Nanobody variants against a luciferase-like domain-containing protein

The target is a luciferase-like domain-containing protein from the Terrabacteria group.

Target sequence: MAEPTYPILDPLLHLAYVAAATERLLLATGVLLLPQRNPVVLAKQVASLDVLSGGRFVLGIGVGSVEQEMTAIGVPMAARGARADDYLAAMRALWTGPGPVAHAGRFASFSGVDAHPRPMQKGGPRIVVGGHSPAAFRRAVAHGHGWYGVALDPAAAARCIHGLRRAADEVERPAELGDLEITVTPAERGVLEVGAAPDQPFDKAAVEAFAAAGVDRLVPVMAEITVERPLVSSPSPRAVAERLEALAELVI

Starting nanobody, numbered sequentially along the chain: EVQLVESGGGLVQPGGSLRLSCAASGFTLLHYSMSWVRQAPGKGLEWIGRIDEDSFIAYNPSLKSLVTISRDNSKNTLYLQMNSLRAEDTATYYCARGPDVEFYRDAFEPAYWGQGTTVTVSS

Backbone model:
């Protein structure tokens, strides 16, 4: 079950390419479906990208909700949240442990793995949890530095933020995770590109509505971003980076 | 095809108890977030509670003492046990499946609803 409607680039490979063409832009997956990947292999890929980007990588994760996709790649739908939690714990151990790591989890078990490189960011990249379900909200509160909402208008973002606040009453949030950062990709494509004048490259009223709802950051969709250019195949990394950097200066 | 069929409604006296059922077909109930919602005549929707794919159960605080949500995965059936029923609990009761979509495109409201079963609490 591929993603046949998009250019099929591995998001980590794509972000590595973008990392070479950028200096300040944060690079994030939005999102990787954690149960669908081997956690030992992924931990190395993530650490490598963090090094290549000079510590600019943010790992966006989700668990998947399309049963046909999960079945096609042989990953059970059952307990996918618990599997993601176990995989993340294994990956964090691999990023931080001195020497060889052993992990004996419900879904991942290994010993004697000494993964290199370590991430440039101490302890690994920041973790951002996606998903619009109560389980995803609890996962973001319990395990994530941030939460990521996709294709939301301000009213929808407000409902998600309410859900996140409810989740904060249902699970404990470790103090070391700090305040939960709320990141949203707008539902309307033009919010970050629409301006009435050349000096207003975004819809100011919409941005202000997101801020009023409690959104901390508005971003375009990450590694598959073609900056709303339909069918321009294989844009140069420099052109992509310049577009993303211009959009990054619009952060609320 | 995803279907949700509620049953078990009817007339009950105040103080009575009733168990509602929601038979699910076309999907495995265990894999999704499931909610009970009710609508009293002339009123808006009121969320009762949810059991999700992590088996976490949450209730509307105002109804928590009156209701219990459970499921039987072998029968692919969701249950709502209601006790100490009052006239104000008269409503149509629905089960609903939470967002059933690709991660990036879906709404927060349940994607699928049953047709409802009516509970009337009358002395």
């Amino acid at each position: 079950m591929a993603e046949p409607t998009y250019p099929i680039l591995d998001p980590l490979l794509h972000l590595a390419y973008v990392a070479a063409a950028t200096e300040r832009l944060l690079l994030a997956t939005g999102v990787l479906l954690l149960p669908q990947r081997n956690p030992v292999v992924l931990a190395k890929q993530v650490a490598s990208l963090d090094v290549l980007s000079g510590g600019r990588f943010v790992l966006g994760i989700g668990v998947g909700s399309v049963e046909q996709e999960m079945t096609a790649i042989g990953v059970p739908m059952a307990a996918r949240g618990a599997r993601a939690d176990d995989y993340l714990a294994a990956m964090r151990a691999l990023w931080t442990g001195p020497g060889p790591v052993a992990h004996a989890g419900r879904f991942a078990s290994f010993s004697g793995v000494d993964a290199h490189p370590r991430p440039m960011q101490k302890g690994g990249p920041r973790i951002v949890v996606g998903g619009h379900s109560p389980a995803a909200f609890r996962r973001a509160v319990a395990h994530g530095h941030g939460w990521y909402g996709v294709a939301l208008d301000p009213a929808a973002a407000a409902r998600c933020i309410h859900g996140l606040r409810r989740a904060a009453d249902e699970v404990e949030r470790p103090a070391e995770l700090g305040d939960l950062e709320i990141t949203v990709t707008p539902a309307e494509r033009g919010v970050l590109e629409v301006g009435a004048a050349p000096d207003q490259p975004f819809d100011k009223a919409a941005v202000e509505a997101f801020a009023a709802a409690g959104v901390d950051r508005l971003v375009p969709v990450m590694a598959e971003i073609t900056v709303e250019r339909p069918l321009v195949s294989s844009p140069s990394p420099r052109a992509v980076a310049e577009r993303l950097e211009a959009l990054a200066e619009l952060v609320i | 095809e995803v279907q949700l069929v509620e049953s078990g409604g009817g007339l009950v006296q105040p103080g009575g108890s009733l168990r509602l059922s929601c038979a699910a077909s076309g999907f495995t109930l265990l894999h999704y977030s499931m909610s009970w919602v009710r609508q009293a005549p002339g009123k808006g929707l009121e969320w009762i509670g949810r059991i999700d794919e992590d088996s976490f159960i949450a209730y509307n605080p105002s109804l928590k003492s009156l209701v219990t949500i459970s499921r039987d995965n072998s029968k692919n059936t969701l249950y709502l046990q209601m006790n100490s029923l009052r006239a104000e609990d008269t409503a149509t009761y629905y089960c609903a499946r939470g967002p059933d979509v690709e991660f990036y495109r879906d709404a927060f409201e349940p994607a699928y609803w049953g047709q409802g079963t009516t509970v009337t609490v009358s002395s």

Every structure and binding outcome here is a computed prediction, and none comes from an experiment.

Does p.Phe108Glu, which replaces a binder CDR3 ring that only grazes target Arg159, do anything to binding at all? Not really: it is predicted to be about neutral, and the starting design remains the reference, the best design so far, on which each new variant is built. Glu108 finds no lasting partner. The ring probably contributes little in this pose, and an acid near an arginine does not guarantee a salt bridge.

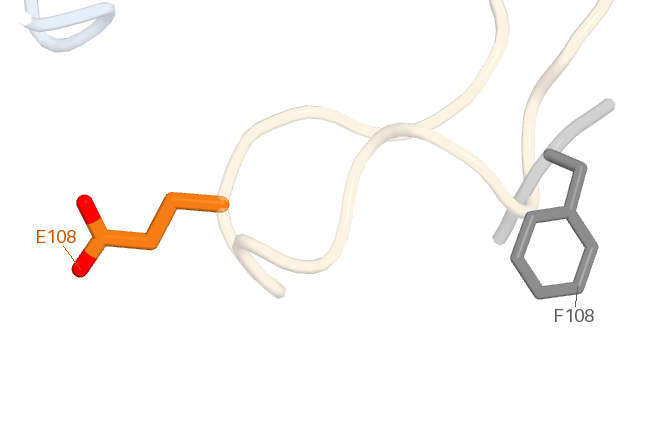
The site of p.Phe108Glu, old side chain gray and new orange, with no target residue (blue in other close-ups) near enough to draw. Here and below, any dashes link polar atoms that lie close in one sampled model; some don't hold up in repeat predictions, and the text doesn't count them.

In CDR3, Phe103 rests against target Gly131 and Val150, while Tyr104 brushes target Val150 and Ala151. Does combining p.Phe103Tyr with p.Tyr104Leu raise, lower or preserve binding? It raises predicted binding greatly, and this variant becomes the reference. The nanobody shifts: Tyr103 meets target His162, Leu104 has no stable contact, and binder Glu53 and Pro99 settle against target Arg80 and Ser133, respectively. The gain may owe more to the new placement than to either side chain.

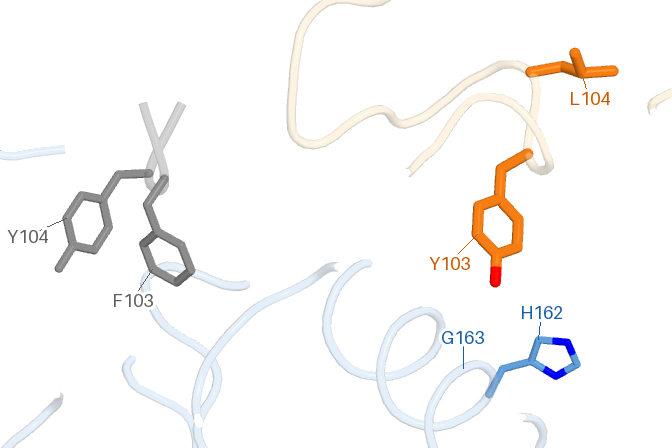
The edits p.Phe103Tyr and p.Tyr104Leu, with target His162 and Gly163.

In CDR1, His31 hydrogen-bonds to target Glu67, lies against Met77 and Ala78, and bonds through its backbone to Arg80. Binder Tyr103 touches target His162, while binder Ser33 and Leu104 lack steady partners. How does affinity change with p.His31Tyr, p.Ser33Met, p.Tyr103Phe and p.Leu104Tyr? Predicted affinity rises, and all four edits enter the reference, restoring the original CDR3 sequence.

In a shifted pose, Tyr31 packs against target Glu67 in place of the hydrogen bond and keeps its other contacts. Met33 reaches target Pro134, and Phe103 lies on target His162 and Gly163. Binder Asp54 gains a salt bridge to target Arg138, although Glu53 loses its bridge to target Arg80, and packing on target Ser133 and Leu152 is lost. Added nonpolar contact from CDR1 plausibly helps, but no single edit can take the credit.

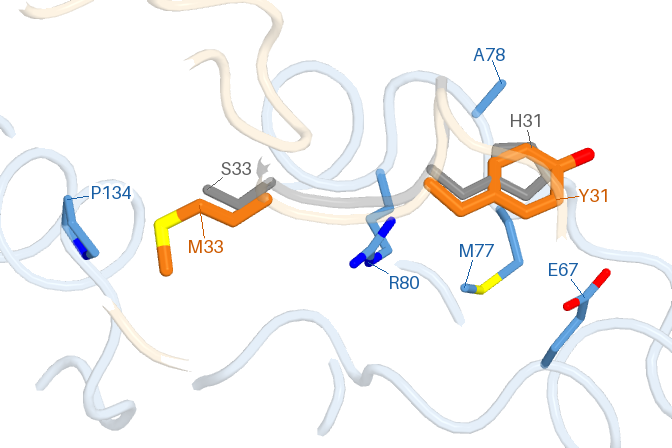
The edits p.His31Tyr and p.Ser33Met, with target Glu67, Met77, Ala78, Arg80 and Pro134.

Binder Tyr31 now sits on target Glu67, Met77 and Ala78, and Phe56 in CDR2 on target Arg138 and Glu170. In CDR3, Asp100 touches target Pro134 and Phe108 touches target His132. Do p.Tyr31Met, p.Phe56Asp, p.Asp100Tyr and p.Phe108Asn together affect binding? Yes, they are predicted to weaken it severely, so the reference stands. The variant cannot be placed reliably, leaving its contacts unknown. Losing three interface rings may remove too much packing.

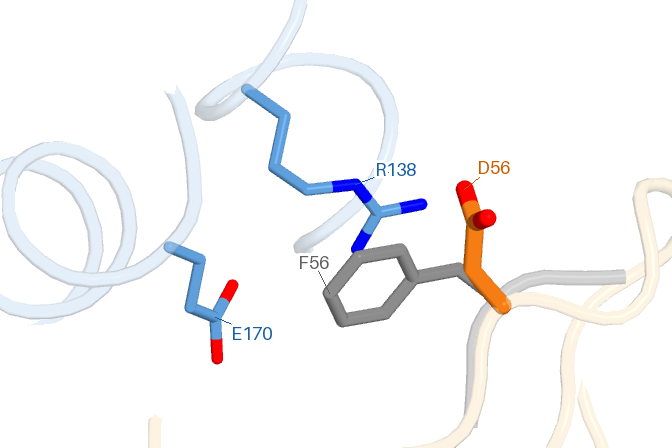
The edit p.Phe56Asp, overlaid on the reference pose beside target Arg138 and Glu170.

Binder Met33 covers target Pro134, and Asp54 pairs with target Arg138 and Arg139. Phe103 contacts target His162 and Gly163, while Arg105 skims target Ala156 and Arg159. Do p.Met33Trp, p.Asp54Val, p.Phe103Thr and p.Arg105Ala raise, lower or preserve binding? They lower predicted binding sharply and are not kept. No dependable pose emerges. Valine cannot form the aspartate's salt bridges, and tryptophan might crowd the proline, but these possible costs cannot be separated.

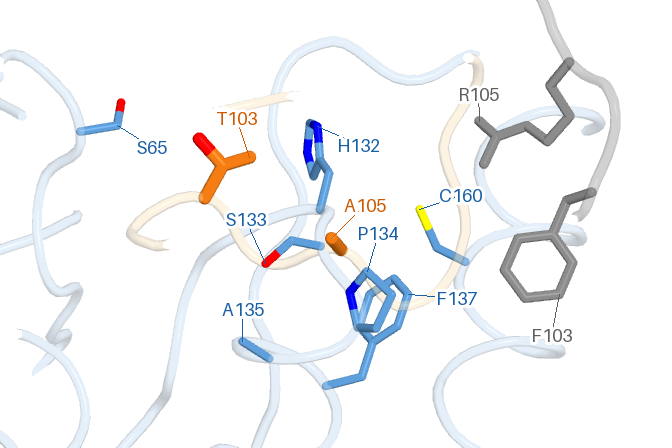
The edits p.Phe103Thr and p.Arg105Ala on the reference pose, with target residues including His132, Pro134 and Phe137.

What happens to affinity with p.Phe56Asp alone, which replaces the binder ring lying across target Arg138 and Glu170? Predicted affinity falls steeply, and Phe56 stays. The binder's placement becomes uncertain, and here one edit is responsible. Aspartate might seem a good partner for arginine, but it offers little surface to these long side chains and could repel the glutamate. A charged patch can apparently favor a ring over a charge.

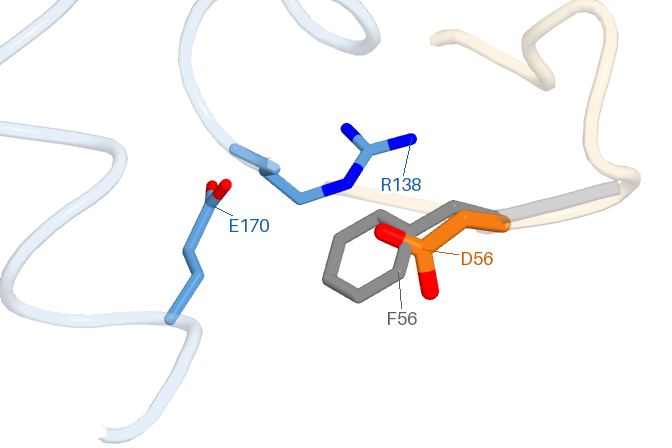
The single edit p.Phe56Asp on the reference pose, with target Arg138 and Glu170.

In CDR3, Glu102 forms a salt bridge with target Arg166, and Arg105 lightly touches target Ala156 and Arg159. Do p.Glu102Asn and p.Arg105Asp make any difference? Yes, modelled binding is much weaker, and neither is retained. The pose moves, leaving Asn102 just within reach of target His132 and Asp105 just within reach of target Arg159. Losing the charge at 102 is a plausible cause, and the new acid at 105 forms no replacement bridge.

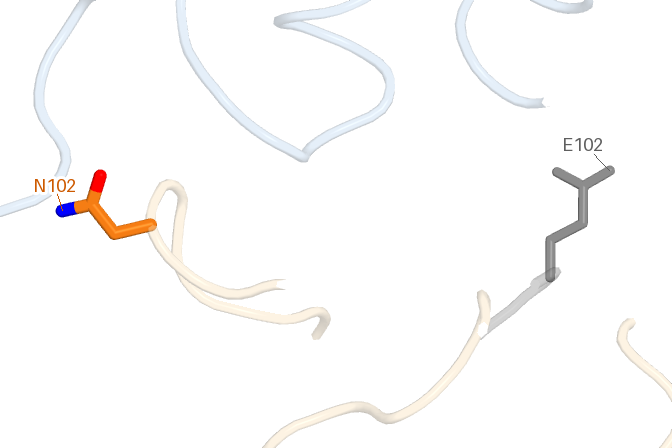
The site of p.Glu102Asn, with no target residue close enough to show.

Binder Phe56 leans on target Arg138 and Glu170, and Tyr59 grazes target Arg166. Phe103 meets target His162 and Gly163, and Phe108 meets target His132. Is binding raised, lowered or preserved by p.Phe56Glu, p.Tyr59Gln, p.Phe103Leu and p.Phe108Gln? It is greatly lowered in the prediction, and the reference is unchanged. There is no trustworthy pose to inspect. An acid at 56 recalls the aspartate result, though any of the four lost rings could matter.

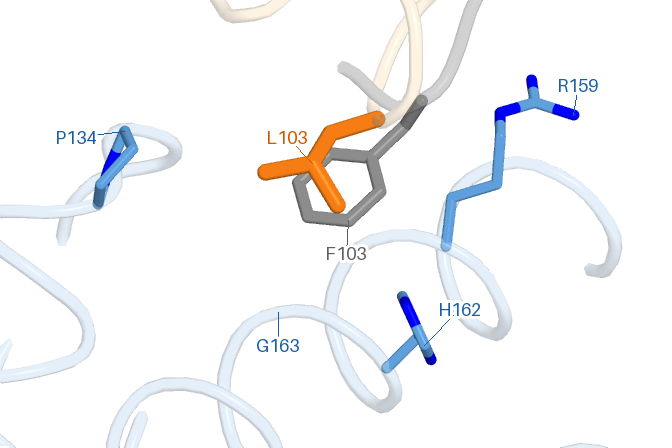
The edit p.Phe103Leu on the reference pose, with target Pro134, Arg159, His162 and Gly163.

How does affinity respond to p.Phe56Lys and p.Arg105Asp, which replace the ring on target Arg138 and Glu170 and the arginine skirting target Ala156 and Arg159? Predicted affinity drops a long way, and the pair is set aside. Lys56 touches target Arg138 but does not pair with Glu170, and Asp105 only brushes target Arg159. As the binder moves, Thr28 and Glu53 gain hydrogen bonds to target Glu67 and Ser133, but Trp47 leaves target Arg166 and Asp54 loses its bridge to target Arg139. A positive charge at 56 may sit poorly among these arginines.

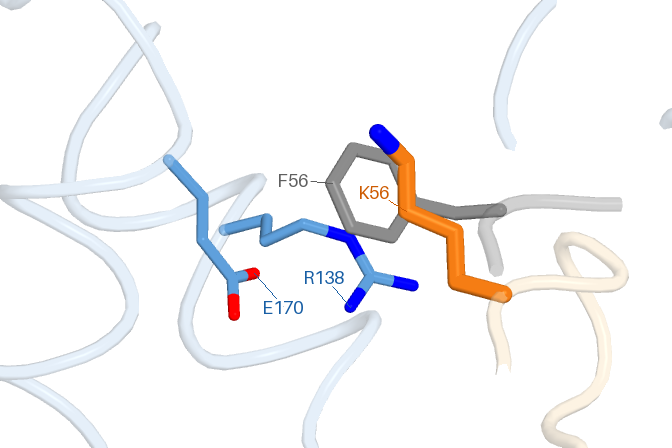
The edit p.Phe56Lys, with target Arg138 and Glu170.

Binder Asp54 bridges to target Arg138 and Arg139, and Glu102 to target Arg166. Asp100 rests on target Pro134, and Phe103 on target His162 and Gly163. Do p.Asp54Glu, p.Asp100Phe, p.Glu102Met and p.Phe103Met alter binding? Yes, they are expected to weaken it greatly, and none is carried forward.

In the altered pose, Glu54 touches target Ala135 and keeps only the Arg139 bridge. Phe100 and Met103 have no steady partners, and Met102 scarcely reaches target Arg159. Binder Glu53 trades packing for a salt bridge with target Arg80, while Trp47 loses target Arg166. Hydrophobic side chains presumably offer little unless the loop holds them against a matching surface.

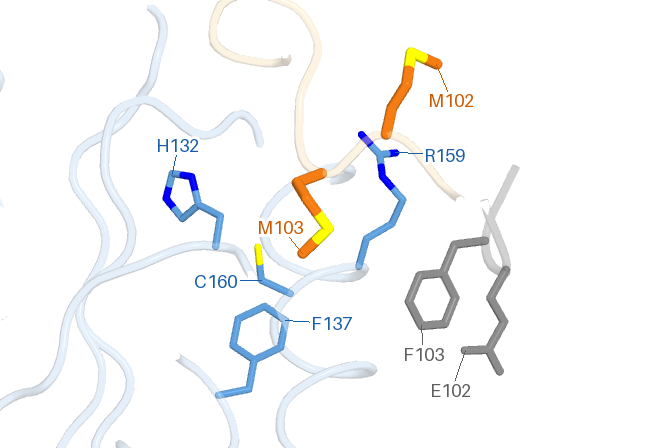
The edits p.Phe103Met and p.Glu102Met, with target His132, Phe137, Arg159 and Cys160.

Take binder Phe56 on target Arg138 and Glu170, Phe103 on target His162 and Gly163, Arg105 near target Ala156 and Arg159, and Phe108 on target His132. Do p.Phe56Lys, p.Phe103Tyr, p.Arg105Asp and p.Phe108Leu raise, lower or preserve binding? They lower predicted binding heavily, so the reference holds.

The binder repositions with Lys56 against the like charge of target Arg138. Tyr103 retains target His162, but Asp105 and Leu108 make no lasting contact. CDR1 gains hydrogen bonds to target Glu67 and Ser65, while Trp47 and Asp54 again lose target Arg166 and Arg139. Repulsion and lost packing at 56 probably contribute.

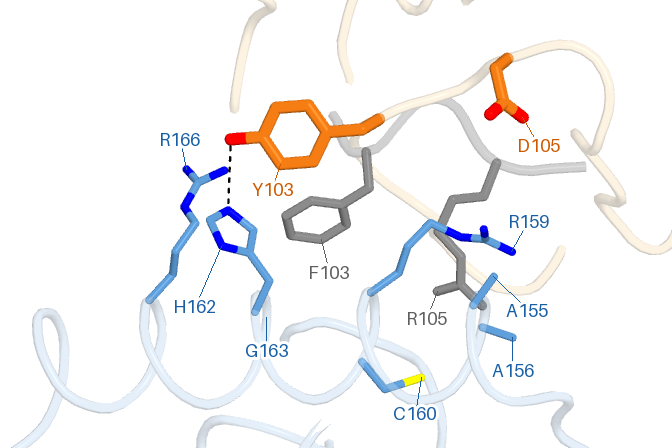
The edits p.Phe103Tyr and p.Arg105Asp, with target residues including Ala156, Arg159, His162 and Gly163.

Val101 in CDR3 has no steady contact with the target. What change in affinity follows p.Val101Gly? Predicted affinity rises, and this variant becomes the reference. Gly101 itself only grazes target Ser65, but Glu102 gains packing against target Gly62 and Val63, and Phe103 against target Tyr148. Glycine permits backbone angles that branched valine resists, so it probably lets the loop seat its neighbors better. A residue can matter without making much contact itself.

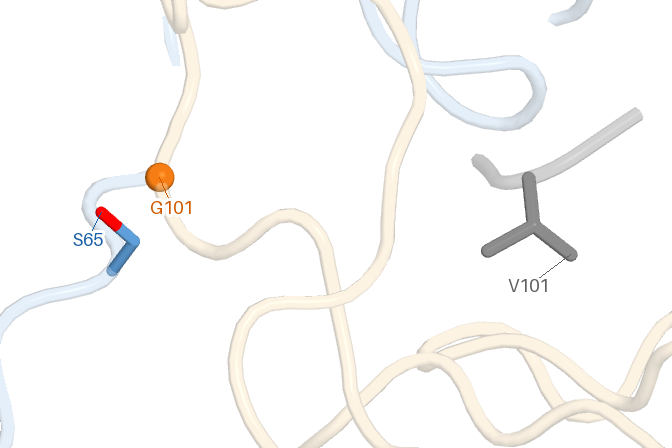
The edit p.Val101Gly, with target Ser65.

Binder Tyr31 lies against target Glu67, Met77 and Ala78, with a backbone hydrogen bond to Arg80, and Gly101 is just touching target Ser65. Do p.Tyr31Val and p.Gly101Glu do anything to binding? Yes, they weaken predicted binding substantially and are dropped. Val31 loses target Glu67 but keeps the rest, and Glu101 presses on target Ser65. The pose shifts, and although Glu53 gains a bridge to target Arg80, Glu102 loses its hold on target Gly62 and Val63. Both the smaller side chain at 31 and a less flexible loop could be responsible.

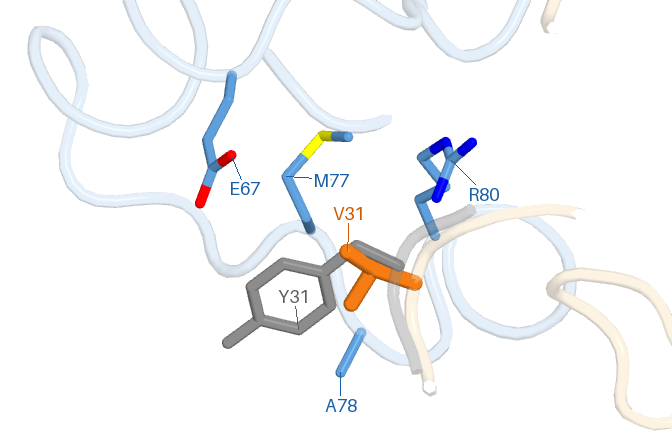
The edit p.Tyr31Val, with target Glu67, Met77, Ala78 and Arg80.

Arg50 in CDR2 packs against target Pro134 but also sits near the positive charge of target Arg166. Does p.Arg50Val raise, lower or preserve binding? It lowers predicted binding by a wide margin, and Arg50 stays. Val50 makes no consistent target contact. Arginine's long reach to the proline appears to be worth more than relief from the nearby like charge.

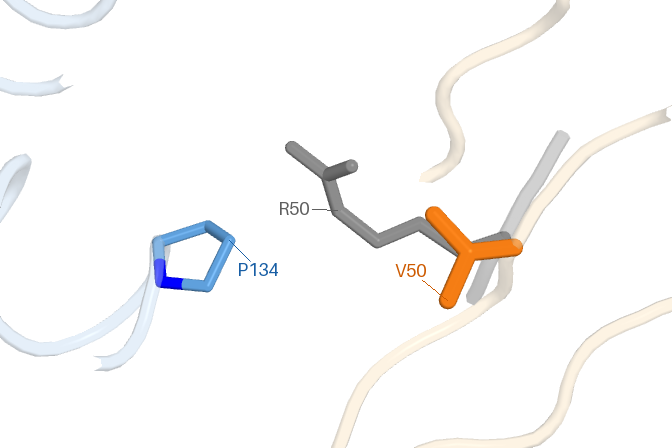
The edit p.Arg50Val, with target Pro134.

In the current reference, binder Phe103 nestles among target Val31, Gly130, Gly131, His132, Tyr148 and Val150, while Arg50 contacts target Pro134. Where does affinity go with p.Arg50His and p.Phe103Tyr? Predicted affinity falls sharply, and neither edit is adopted. His50 hardly reaches the proline, and Tyr103 has no stable contact. Binder Glu53, Glu102 and Phe108 gain contacts, but Glu102 loses its Gly62 packing and Val63 hydrogen bond on the target, and Tyr104 loses a bond to target His132.

The added hydroxyl may not fit this pocket. Yet Tyr103 belonged to a much improved variant in another pose, and shortening residue 50 is costly alone, so the cause remains uncertain.

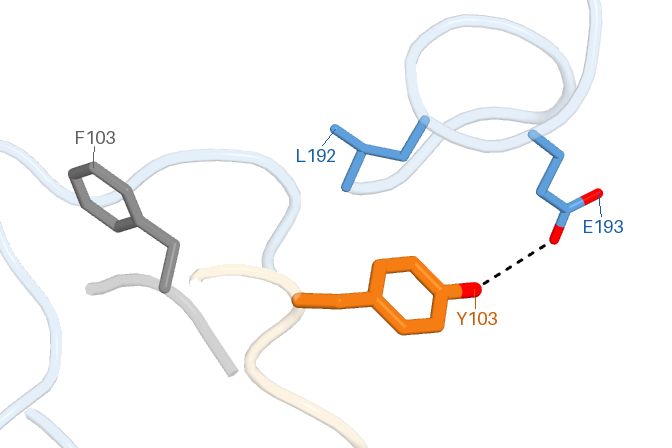
The edit p.Phe103Tyr, with target Leu192 and Glu193.

Binder Leu30 brushes target Ala78, and Asp52 forms a salt bridge with target Arg138. Glu102 lies along target Gly62 to Gly64, hydrogen-bonding to the backbones of Val63, Gly64 and His132. Tyr104 bonds to target His132 and packs against it and Ser133. Do p.Leu30Val, p.Asp52Ala, p.Glu102Asp and p.Tyr104Thr change binding at all? Yes, computed binding is far weaker, and the reference is retained. No reliable placement is found. Alanine cannot keep the salt bridge, aspartate may fall short of the target backbone, and threonine lacks the ring, but their separate effects are unknown.

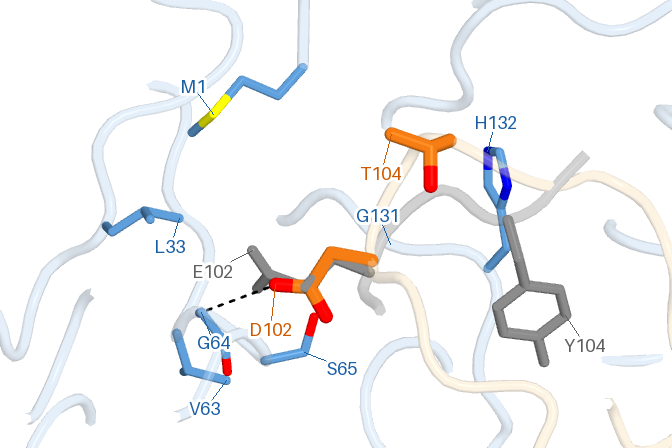
The edits p.Glu102Asp and p.Tyr104Thr, with target residues including Val63, Gly64, Ser65 and His132.

The best design overall carries p.His31Tyr, p.Ser33Met and p.Val101Gly. It is predicted to bind far better than the start, and its interface is modelled with confidence.

Final sequence: EVQLVESGGGLVQPGGSLRLSCAASGFTLLYYMMSWVRQAPGKGLEWIGRIDEDSFIAYNPSLKSLVTISRDNSKNTLYLQMNSLRAEDTATYYCARGPDGEFYRDAFEPAYWGQGTTVTVSS

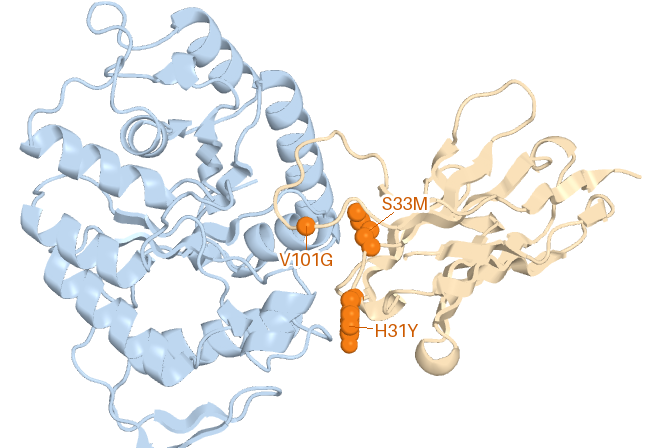
The whole final complex, target pale blue and binder pale orange, with side chains that differ from the start as orange spheres.

What, then, does this target want from a binder? In CDR1, the predictions favor Tyr31 against target Glu67, Met77 and Ala78 together with nonpolar Met33 on target Pro134, while Tyr32 hydrogen-bonds to target Glu67. In CDR2, they favor acids at 52 and 54 facing target Arg138 and Arg139, a long arginine at 50 reaching target Pro134, and a ring at 56 across target Arg138 and Glu170.

In CDR3, they favor glycine at 101, followed by a glutamate that bonds to the backbone of target Val63 and Gly64, a phenylalanine in the pocket by target Tyr148 and Val150, and a tyrosine against target His132. Single edits support the choices at 50, 56 and 101, whereas the others rest on modelled contacts and combined edits. The predictions argue against charging position 56, shortening residue 50, or stripping several interface rings and acids at once.